# Nanobody variants against a bacterial DUF2132 domain-containing protein

Target sequence: MPAHPDEARDDNGYLIRELHGVKLAEILNYLVQHYGWQELDRLIRINCFANNPTIKSSLNFLRRMPWAREKVEQLYIDTRTDEVLRQQREGTKKAAGPEGAGGQQRVG

Starting nanobody, numbered sequentially rather than by an antibody scheme: QVQLVESGGGLVQPGGRLRLSCAASGFTSPIKAMQWYRQSPGTERELVAAIDIASGLTDYGDSVKGRFTISRDNAKTTVYLEMNSLKPEDTATYYCSAYSRRRDYWGRGTQVTVSS

Predicted structure:
Amino acid sequence: MPAHPDEARDDNGYLIRELHGVKLAEILNYLVQHYGWQELDRLIRINCFANNPTIKSSLNFLRRMPWAREKVEQLYIDTRTDEVLRQQREGTKKAAGPEGAGGQQRVG
Amino acid sequence: QVQLVESGGGLVQPGGRLRLSCAASGFTSPIKAMQWYRQSPGTERELVAAIDIASGLTDYGDSVKGRFTISRDNAKTTVYLEMNSLKPEDTATYYCSAYSRRRDYWGRGTQVTVSS
């Protein structure tokens, strides 16, 4: 029986289904490279990320705890969605002029 | 309407004991996990304990191992946090959360204060 895929799509209808065919190890390696272990621990407060985490130990934990695995998968979807949207905005803004970057300034 | 209702918080002396409860209601999909988190002013939210509702497997934050115990009732809609040997650093707002249908749901929190 096919697994029920999530319907998460970005605003343009593209690829939040990047979980399809993606192994958990690839997801975890991507997230660790993107955030680092400390930020990953802050974002998903589960014990496998807290104390001397490794890819191997985290995979063992996530495979035993489906709820934790789903949280990791959701962060991956969200992270990929944000990257895609930012790249689409950068592509659009290059035609509009040099003011393309989000120009938030610090106050104080 | 999904609800998580925490109870059992309060003021307790160091070395004391409290038992928190979190009652879940209104879920139309199975709850896969329930957790207790806590947050003190000026800090990030910290995992205290988690329980996989189906398997009963538990996980604890390092700072509470051996002192706190998470459990669930037979109906798997209420979880408890037994807190023993309480210390001033356990002072925090304690939040219950439930994971269902790929979403986290949160209670409003209950205050635990450990002070002389």
């Amino acid at each position: 029986m096919p697994a029920h895929p999530d319907e998460a799509r970005d605003d343009n209808g593209y690829l939040i289904r990047e979980l399809h065919g993606v192994k958990l190890a690839e997801i975890l390696n991507y997230l660790v490279q993107h955030y680092g272990w400390q930020e990953l621990d802050r974002l998903i407060r589960i014990n496998c990320f807290a104390n001397n985490p490794t890819i191997k130990s985290s995979l063992n934990f996530l495979r035993r705890m489906p709820w934790a695995r789903e949280k990791v998968e959701q962060l991956y979807i969200d992270t990929r969605t944000d990257e895609v949207l930012r790249q689409q905005r950068e592509g659009t803004k290059k035609a509009a002029g040099p003011e393309g970057a989000g120009g938030q300034q610090r106050v104080g | 309407q999904v609800q998580l209702v925490e109870s059992g918080g309060g003021l307790v002396q160091p070395g004391g004991r409290l038992r928190l409860s979190c009652a879940a209601s209104g879920f139309t999909s199975p709850i896969k996990a329930m957790q207790w988190y806590r947050q003190s002013p000026g800090t990030e939210r910290e995992l205290v304990a988690a329980i996989d509702i189906a398997s009963g497997l538990t996980d604890y934050g390092d700072s509470v191992k051996g002192r706190f115990t998470i459990s669930r009732d037979n109906a798997k809609t209420t979880v408890y946090l037994e807190m023993n040997s309480l210390k001033p650093e356990d002072t925090a707002t304690y939040y219950c959360s439930a994971y269902s249908r790929r979403r986290d749901y949160w209670g409003r929190g209950t205050q635990v204060t450990v002070s002389s």

All structures and outcomes here are computed rather than measured, reflecting how a predictive model rates each variant's interface.

## Around the target's Trp67 and Glu70

Q: In the binder's CDR1, Lys32 forms a salt bridge with the target's Glu70. What follows from mutating lysine 32 to tyrosine?

A: The variant ranks lower than the starting design, which remains the incumbent. No reliable binding arrangement emerges. Tyrosine has no positive charge, so losing the salt bridge is the likely cost.

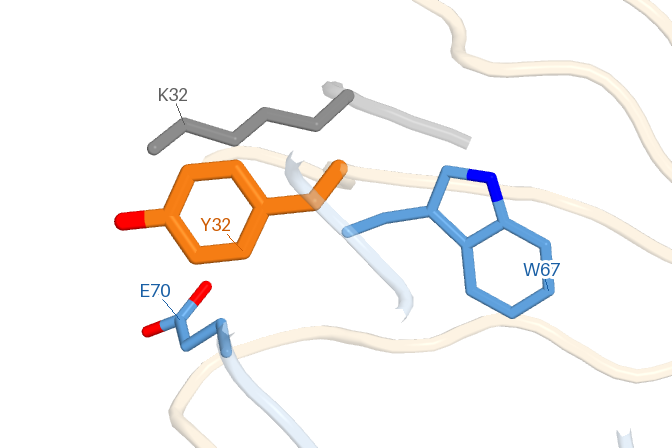
Lysine 32 to tyrosine near the target's Trp67 and Glu70, with the old side chain gray, the new one orange and target residues blue. In every panel, a dashed line is a polar contact in that particular model; the text follows the consensus of the predictions, so the two can differ.

Q: The binder's Ala33 rests against the target's Trp67, while Tyr99 in CDR3 contacts Trp67 and Lys71 and hydrogen-bonds to Glu70. How does alanine 33 to methionine fare together with tyrosine 99 to alanine?

A: The pair is predicted to be strongly deleterious, and the binder's placement becomes uncertain. Methionine may crowd Trp67 and alanine gives up an aromatic surface, but their effects cannot be separated.

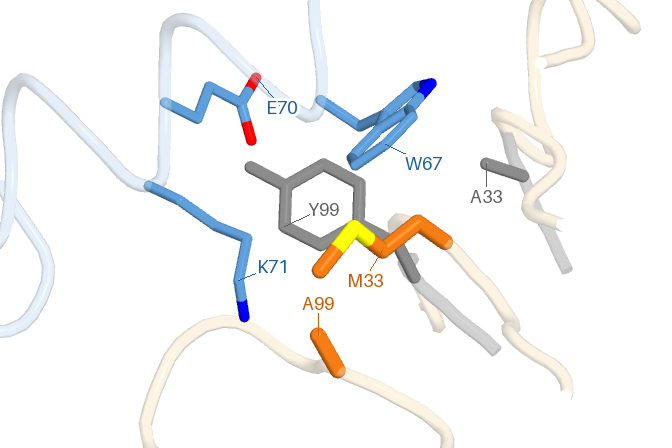
Alanine 33 to methionine and tyrosine 99 to alanine, with the target's Trp67, Glu70 and Lys71.

Q: Asp52 in CDR2 also lies against the target's Trp67. What does aspartate 52 to tryptophan do?

A: It scores far below the incumbent, with no convincing docked structure. Tryptophans can stack together, but this site probably lacks room for so large a side chain.

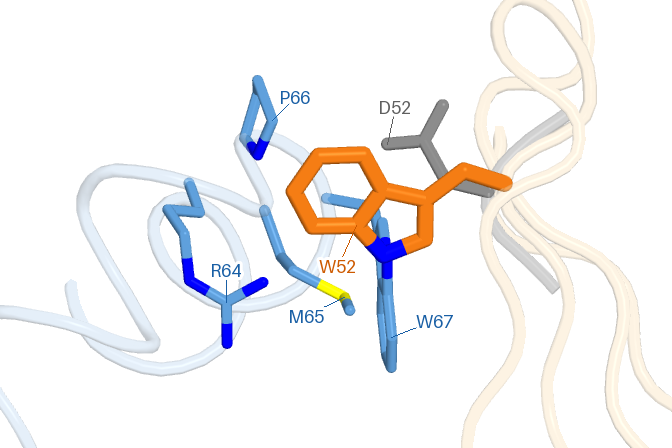
Aspartate 52 to tryptophan, overlaid on the earlier design's pose, with the target's Arg64, Met65, Pro66 and Trp67.

Q: The binder's Tyr99 touches the target's Trp67, Glu70 and Lys71. How does tyrosine 99 to arginine compare?

A: This variant ranks lower and cannot be placed with confidence. Arginine could pair with Glu70, but it would replace an aromatic ring with a positive charge beside Lys71, plausibly a poor trade.

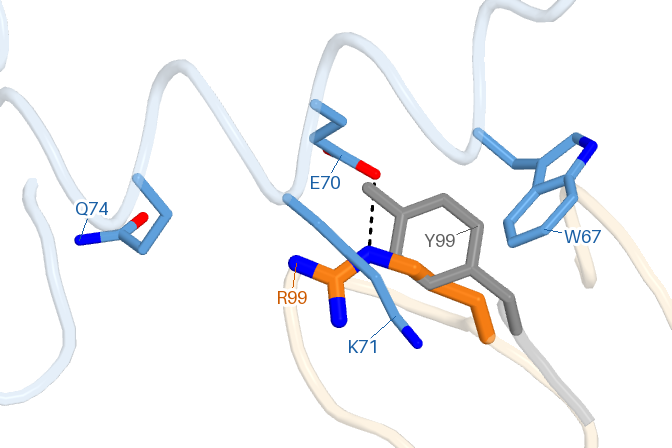
Tyrosine 99 to arginine, with the target's Trp67, Glu70, Lys71 and Gln74.

## CDR2 and the neighboring contacts

Q: Asp59 in CDR2 hydrogen-bonds to the target's Asn47 and nestles against Asn47 and Phe61. What happens with aspartate 59 to glycine?

A: The mutation is predicted to be deleterious, leaving the geometry of the complex in doubt. Without a side chain, glycine presumably supplies neither that hydrogen bond nor the packing.

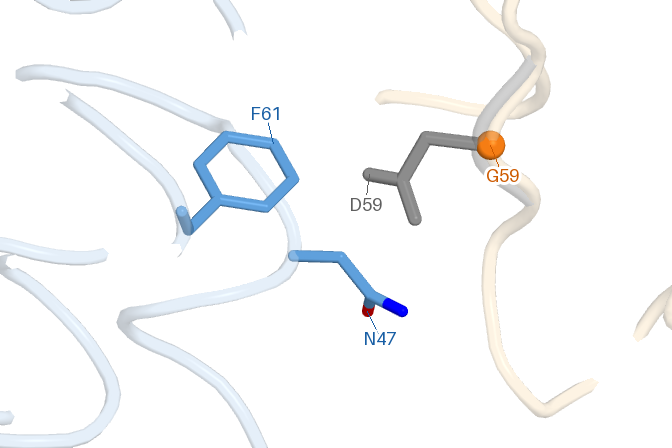
Aspartate 59 to glycine, overlaid on the earlier design's pose, with the target's Asn47 and Phe61.

Q: The binder's Asp52 and Tyr99 both meet the target's Trp67, and Tyr99 also reaches Glu70 and Lys71. What comes of aspartate 52 to threonine with tyrosine 99 to tryptophan?

A: The variant scores above the starting design and becomes the incumbent. Thr52 touches Trp67 and hydrogen-bonds to it. Trp99 spreads across Trp67, Glu70 and Lys71 and keeps a hydrogen bond to Glu70. Elsewhere, the binder's Gln35 gains a hydrogen bond to Lys71, and its Arg101 a salt bridge with the target's Asp11. The larger ring may fill the site better, though this variant alone cannot assign the credit.

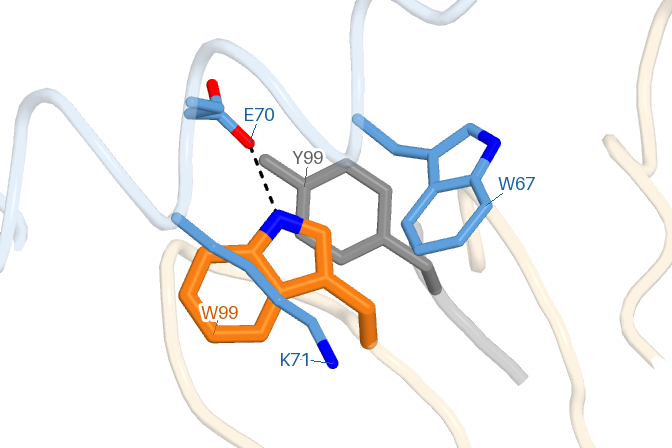
Tyrosine 99 to tryptophan, with the target's Trp67, Glu70 and Lys71.

Q: Leu57 in CDR2 makes a hydrophobic contact with the target's Met65. How does leucine 57 to tyrosine rank?

A: It ranks lower than the incumbent. Tyr57 still touches Met65, so the contacts do not explain the drop. A compact aliphatic group may simply fit better.

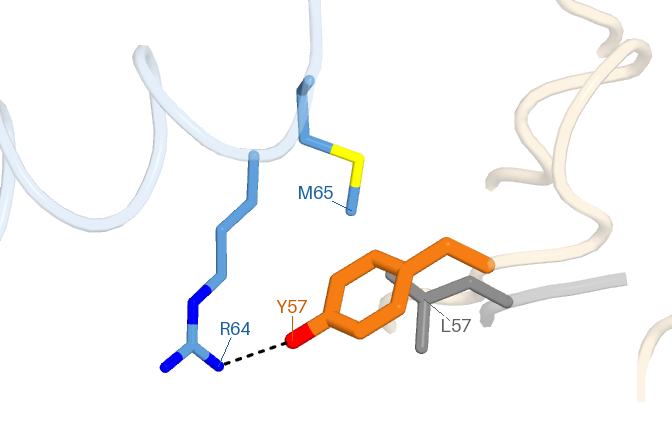
Leucine 57 to tyrosine, with the target's Arg64 and Met65.

Q: The incumbent's Thr52 touches and hydrogen-bonds to the target's Trp67. What is the effect of threonine 52 to aspartate, which restores the original residue?

A: The reversal is predicted to be beneficial and gives a new incumbent. Asp52 touches Trp67 without the hydrogen bond, while the binder's Asp59 gains contact with the target's Met65 and its Arg102 hydrogen-bonds to Gln74. Those shifts may account for the improvement. Trp99 is now the only difference from the start, so it is favorable on its own.

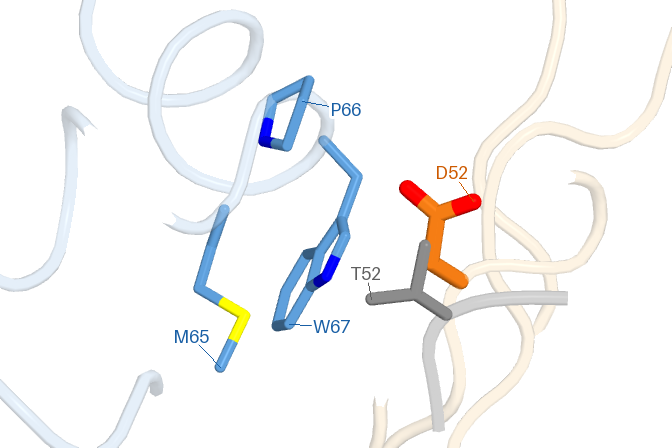
Threonine 52 to aspartate, with the target's Met65, Pro66 and Trp67.

## CDR1 and CDR3 along the target's helix

Q: In CDR1, Ala33 sits against the target's Trp67 and Gln35 hydrogen-bonds to Lys71. What results from alanine 33 to glycine plus glutamine 35 to glycine?

A: The variant scores below the incumbent. Gly33 only grazes Trp67, and Gly35 has no lasting target contact. CDR2 also shifts: Leu57 trades the target's Met65 for Arg64, Asp52 hydrogen-bonds to the backbone of Trp67, and Asp59 leaves Met65 and moves its hydrogen bond to the backbone of Asn47. Either missing side chain, or added flexibility, could be responsible.

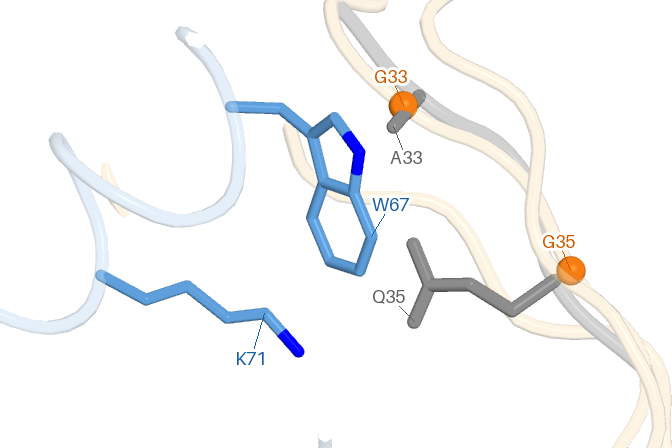
Alanine 33 to glycine and glutamine 35 to glycine, with the target's Trp67 and Lys71.

Q: The binder's Ala33 contacts the target's Trp67, and Trp99 lies against Glu70 and Lys71, hydrogen-bonding to Glu70. How does alanine 33 to proline fare with tryptophan 99 to tyrosine?

A: The combination ranks much lower. Pro33 still meets Trp67, but Tyr99 retains only Lys71. The binder also loses Gln35's hydrogen bond to Lys71 and Arg102's contact with Glu70. The smaller ring probably contributes, and proline may constrain CDR1 unfavorably.

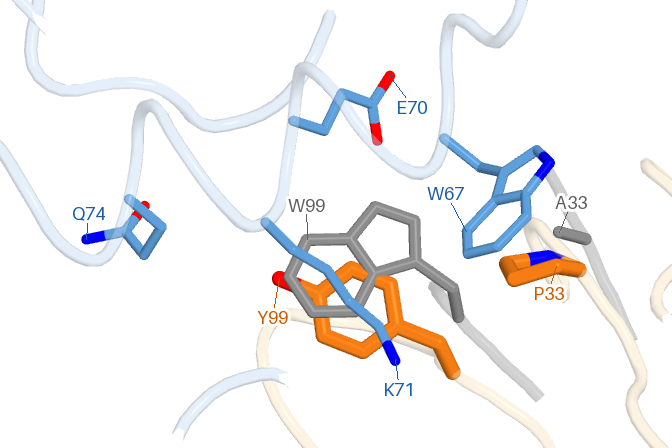
Alanine 33 to proline and tryptophan 99 to tyrosine, with the target's Trp67, Glu70, Lys71 and Gln74.

Q: Ser29 in CDR1 has no persistent target contact, whereas Trp99 engages the target's Glu70 and Lys71. What about serine 29 to glycine with tryptophan 99 to tyrosine?

A: This variant falls far below the incumbent. Gly29 stays clear of the target, and Tyr99 keeps tryptophan's contacts, including the hydrogen bond. However, the binder's Gln35 loses its bond to Lys71 and Asp59 leaves Met65. That Gln35 bond appeared alongside Trp99, suggesting the larger ring helps seat its neighbors, though glycine may share the blame.

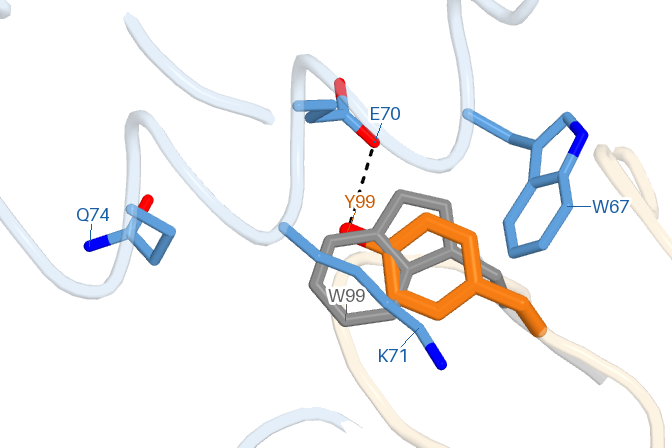
Tryptophan 99 to tyrosine, with the target's Trp67, Glu70, Lys71 and Gln74.

Q: Besides Trp99 at the target's Glu70 and Lys71, CDR3 carries Arg103, which just brushes Asp11. What follows from tryptophan 99 to glutamate and arginine 103 to lysine?

A: Together they are predicted to be highly deleterious, and no dependable complex is modelled. Glutamate is the likelier cause, since it removes the ring and puts a negative charge near Glu70, but the conservative lysine mutation is not tested alone.

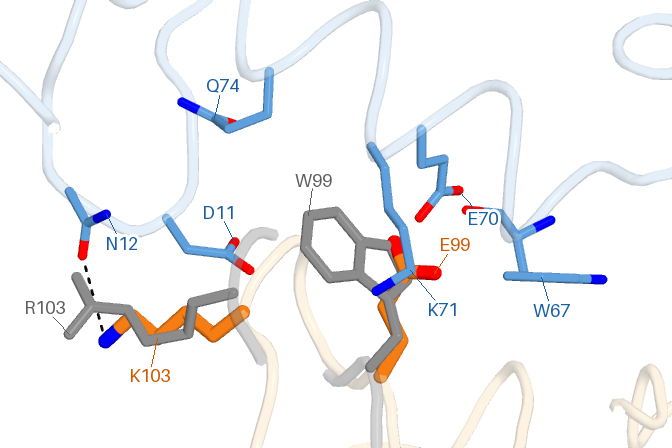
Tryptophan 99 to glutamate and arginine 103 to lysine, with the target's Asp11, Asn12, Trp67, Glu70, Lys71 and Gln74.

## CDR2 beside the target's Asn47, Phe61 and Met65

Q: The methyl group of the binder's Ala50 touches the target's Trp67. What does alanine 50 to glutamate do?

A: It ranks far lower. Glu50 reaches Asn47, Phe61 and Trp67 and hydrogen-bonds to the backbone of Asn47. Meanwhile, the binder's Gln35 switches from Lys71 to the backbone of the target's Arg45, Asp59 loses Met65, and Arg102 loses its packing against Gln74. Burying a charge among aromatic rings and disturbing the neighbors probably outweighs the added contacts.

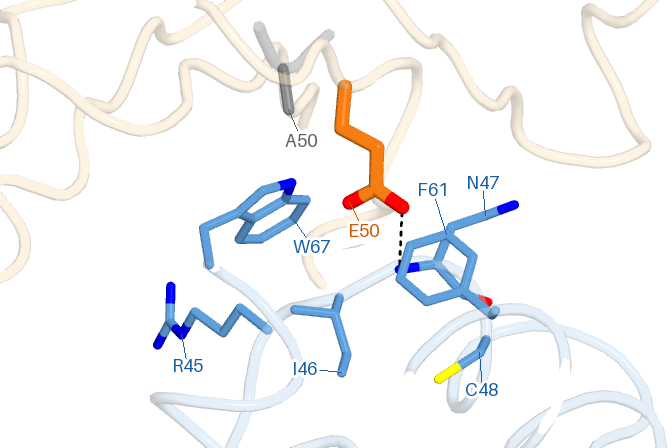
Alanine 50 to glutamate, with the target's Arg45, Ile46, Asn47, Cys48, Phe61 and Trp67.

Q: The binder's Ala50 touches the target's Trp67, Asp59 contacts Asn47, Phe61 and Met65, and Asp104 in CDR3 forms a salt bridge with Lys71. What is the result of alanine 50 to leucine, aspartate 59 to threonine and aspartate 104 to proline?

A: The variant scores well below the incumbent, and its position on the target is unresolved. Leucine may crowd Trp67, threonine may lose the hydrogen bond to Asn47, and proline cannot form the salt bridge. Any of these could matter.

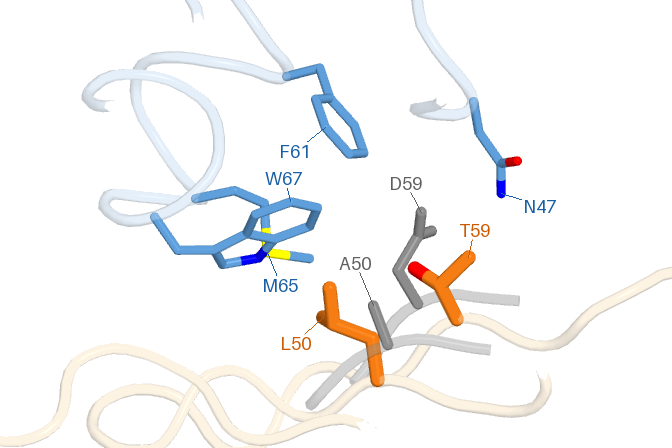
Alanine 50 to leucine and aspartate 59 to threonine, with the target's Asn47, Phe61, Met65 and Trp67.

Q: In CDR2, Leu57 leans on the target's Met65, Thr58 skims it, and Asp59 hydrogen-bonds to Asn47 while touching Phe61 and Met65. How do leucine 57 to valine, threonine 58 to valine and aspartate 59 to histidine fare together?

A: The variant ranks higher and becomes the incumbent. Each new residue keeps its predecessor's contacts. A backbone hydrogen bond to the target's Asn47 now comes from the binder's Leu47 instead of Tyr60, and Asp52 no longer rests on Trp67. Histidine's ring may suit Phe61 and Met65 while still bonding to Asn47, but no single mutation can be credited.

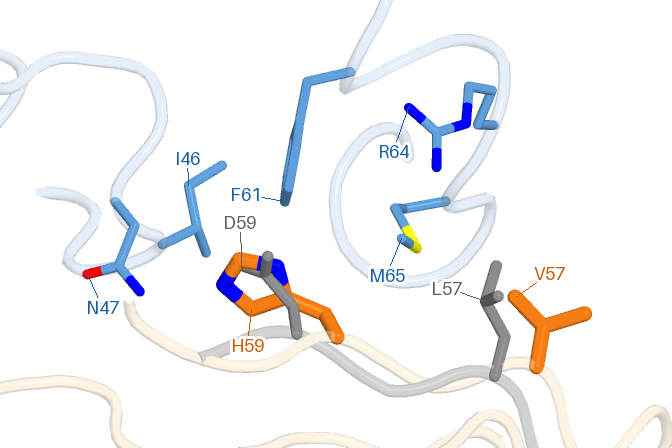
Leucine 57 to valine and aspartate 59 to histidine, with the target's Ile46, Asn47, Phe61, Arg64 and Met65.

Q: The binder's Val58 has only marginal contact with the target's Met65. What happens with valine 58 to serine?

A: The mutation is predicted to be roughly neutral, and the incumbent stays. Ser58 is just as peripheral, which suggests that valine here is not essential to the preceding gain.

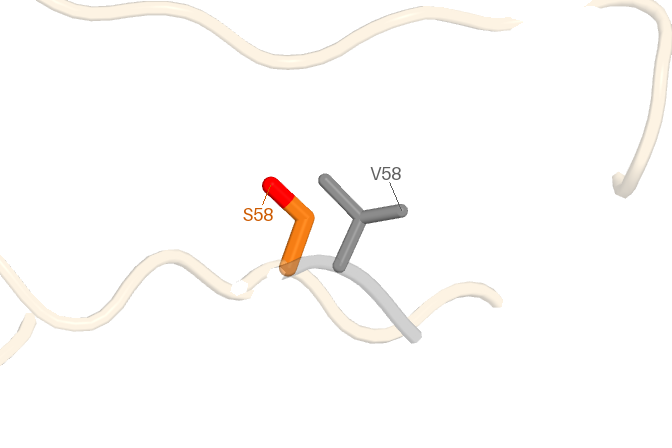
Valine 58 to serine, with no target residue close enough to be drawn.

## The resulting design

The best design carries leucine 57 to valine, threonine 58 to valine, aspartate 59 to histidine and tyrosine 99 to tryptophan. It ranks far higher than the start, with a confidently predicted interface.

Final sequence: QVQLVESGGGLVQPGGRLRLSCAASGFTSPIKAMQWYRQSPGTERELVAAIDIASGVVHYGDSVKGRFTISRDNAKTTVYLEMNSLKPEDTATYYCSAWSRRRDYWGRGTQVTVSS

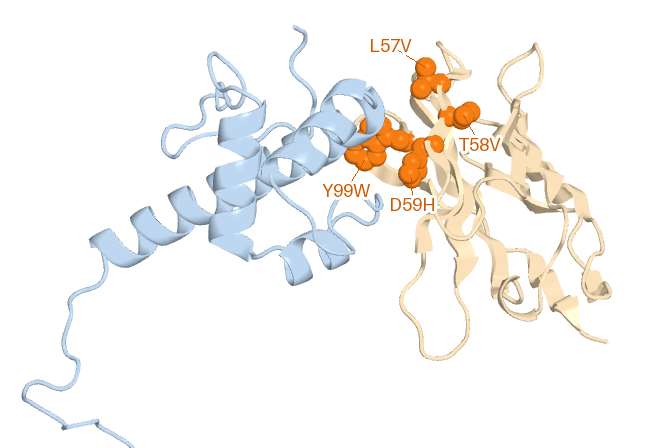
The whole final complex, with the target pale blue, the binder pale orange and the side chains that differ from the start as orange spheres.

## What the target wants from a binder

At the target's Trp67, Glu70 and Lys71, the predictions favor a large aromatic hydrogen-bond donor at binder position 99, with tryptophan the best residue tried. They also favor keeping the polar partners around it: Lys32 for Glu70, and Gln35 and Asp104 for Lys71, although only Lys32 is tested alone. The binder's Arg102 adds contact with Glu70 and Gln74.

Beside Trp67, the favored binder residues are small: alanine at 33 and 50, and aspartate at 52. At the target's Asn47, Phe61 and Met65, position 59 appears to need a side chain that both packs and hydrogen-bonds, such as histidine or aspartate. Position 57 suits an aliphatic residue, while 58 accepts valine or serine. The framework residues Tyr37, Arg45 and Leu47 contact the target's loop from Arg45 to Asn47 and are never varied.

The predictions argue against bulk at 52 or 57, glutamate at 50, glycine at 59 and charged residues at 99. Extra contacts or hydrogen bonds do not guarantee a higher rank, especially when they come at the expense of neighboring ones.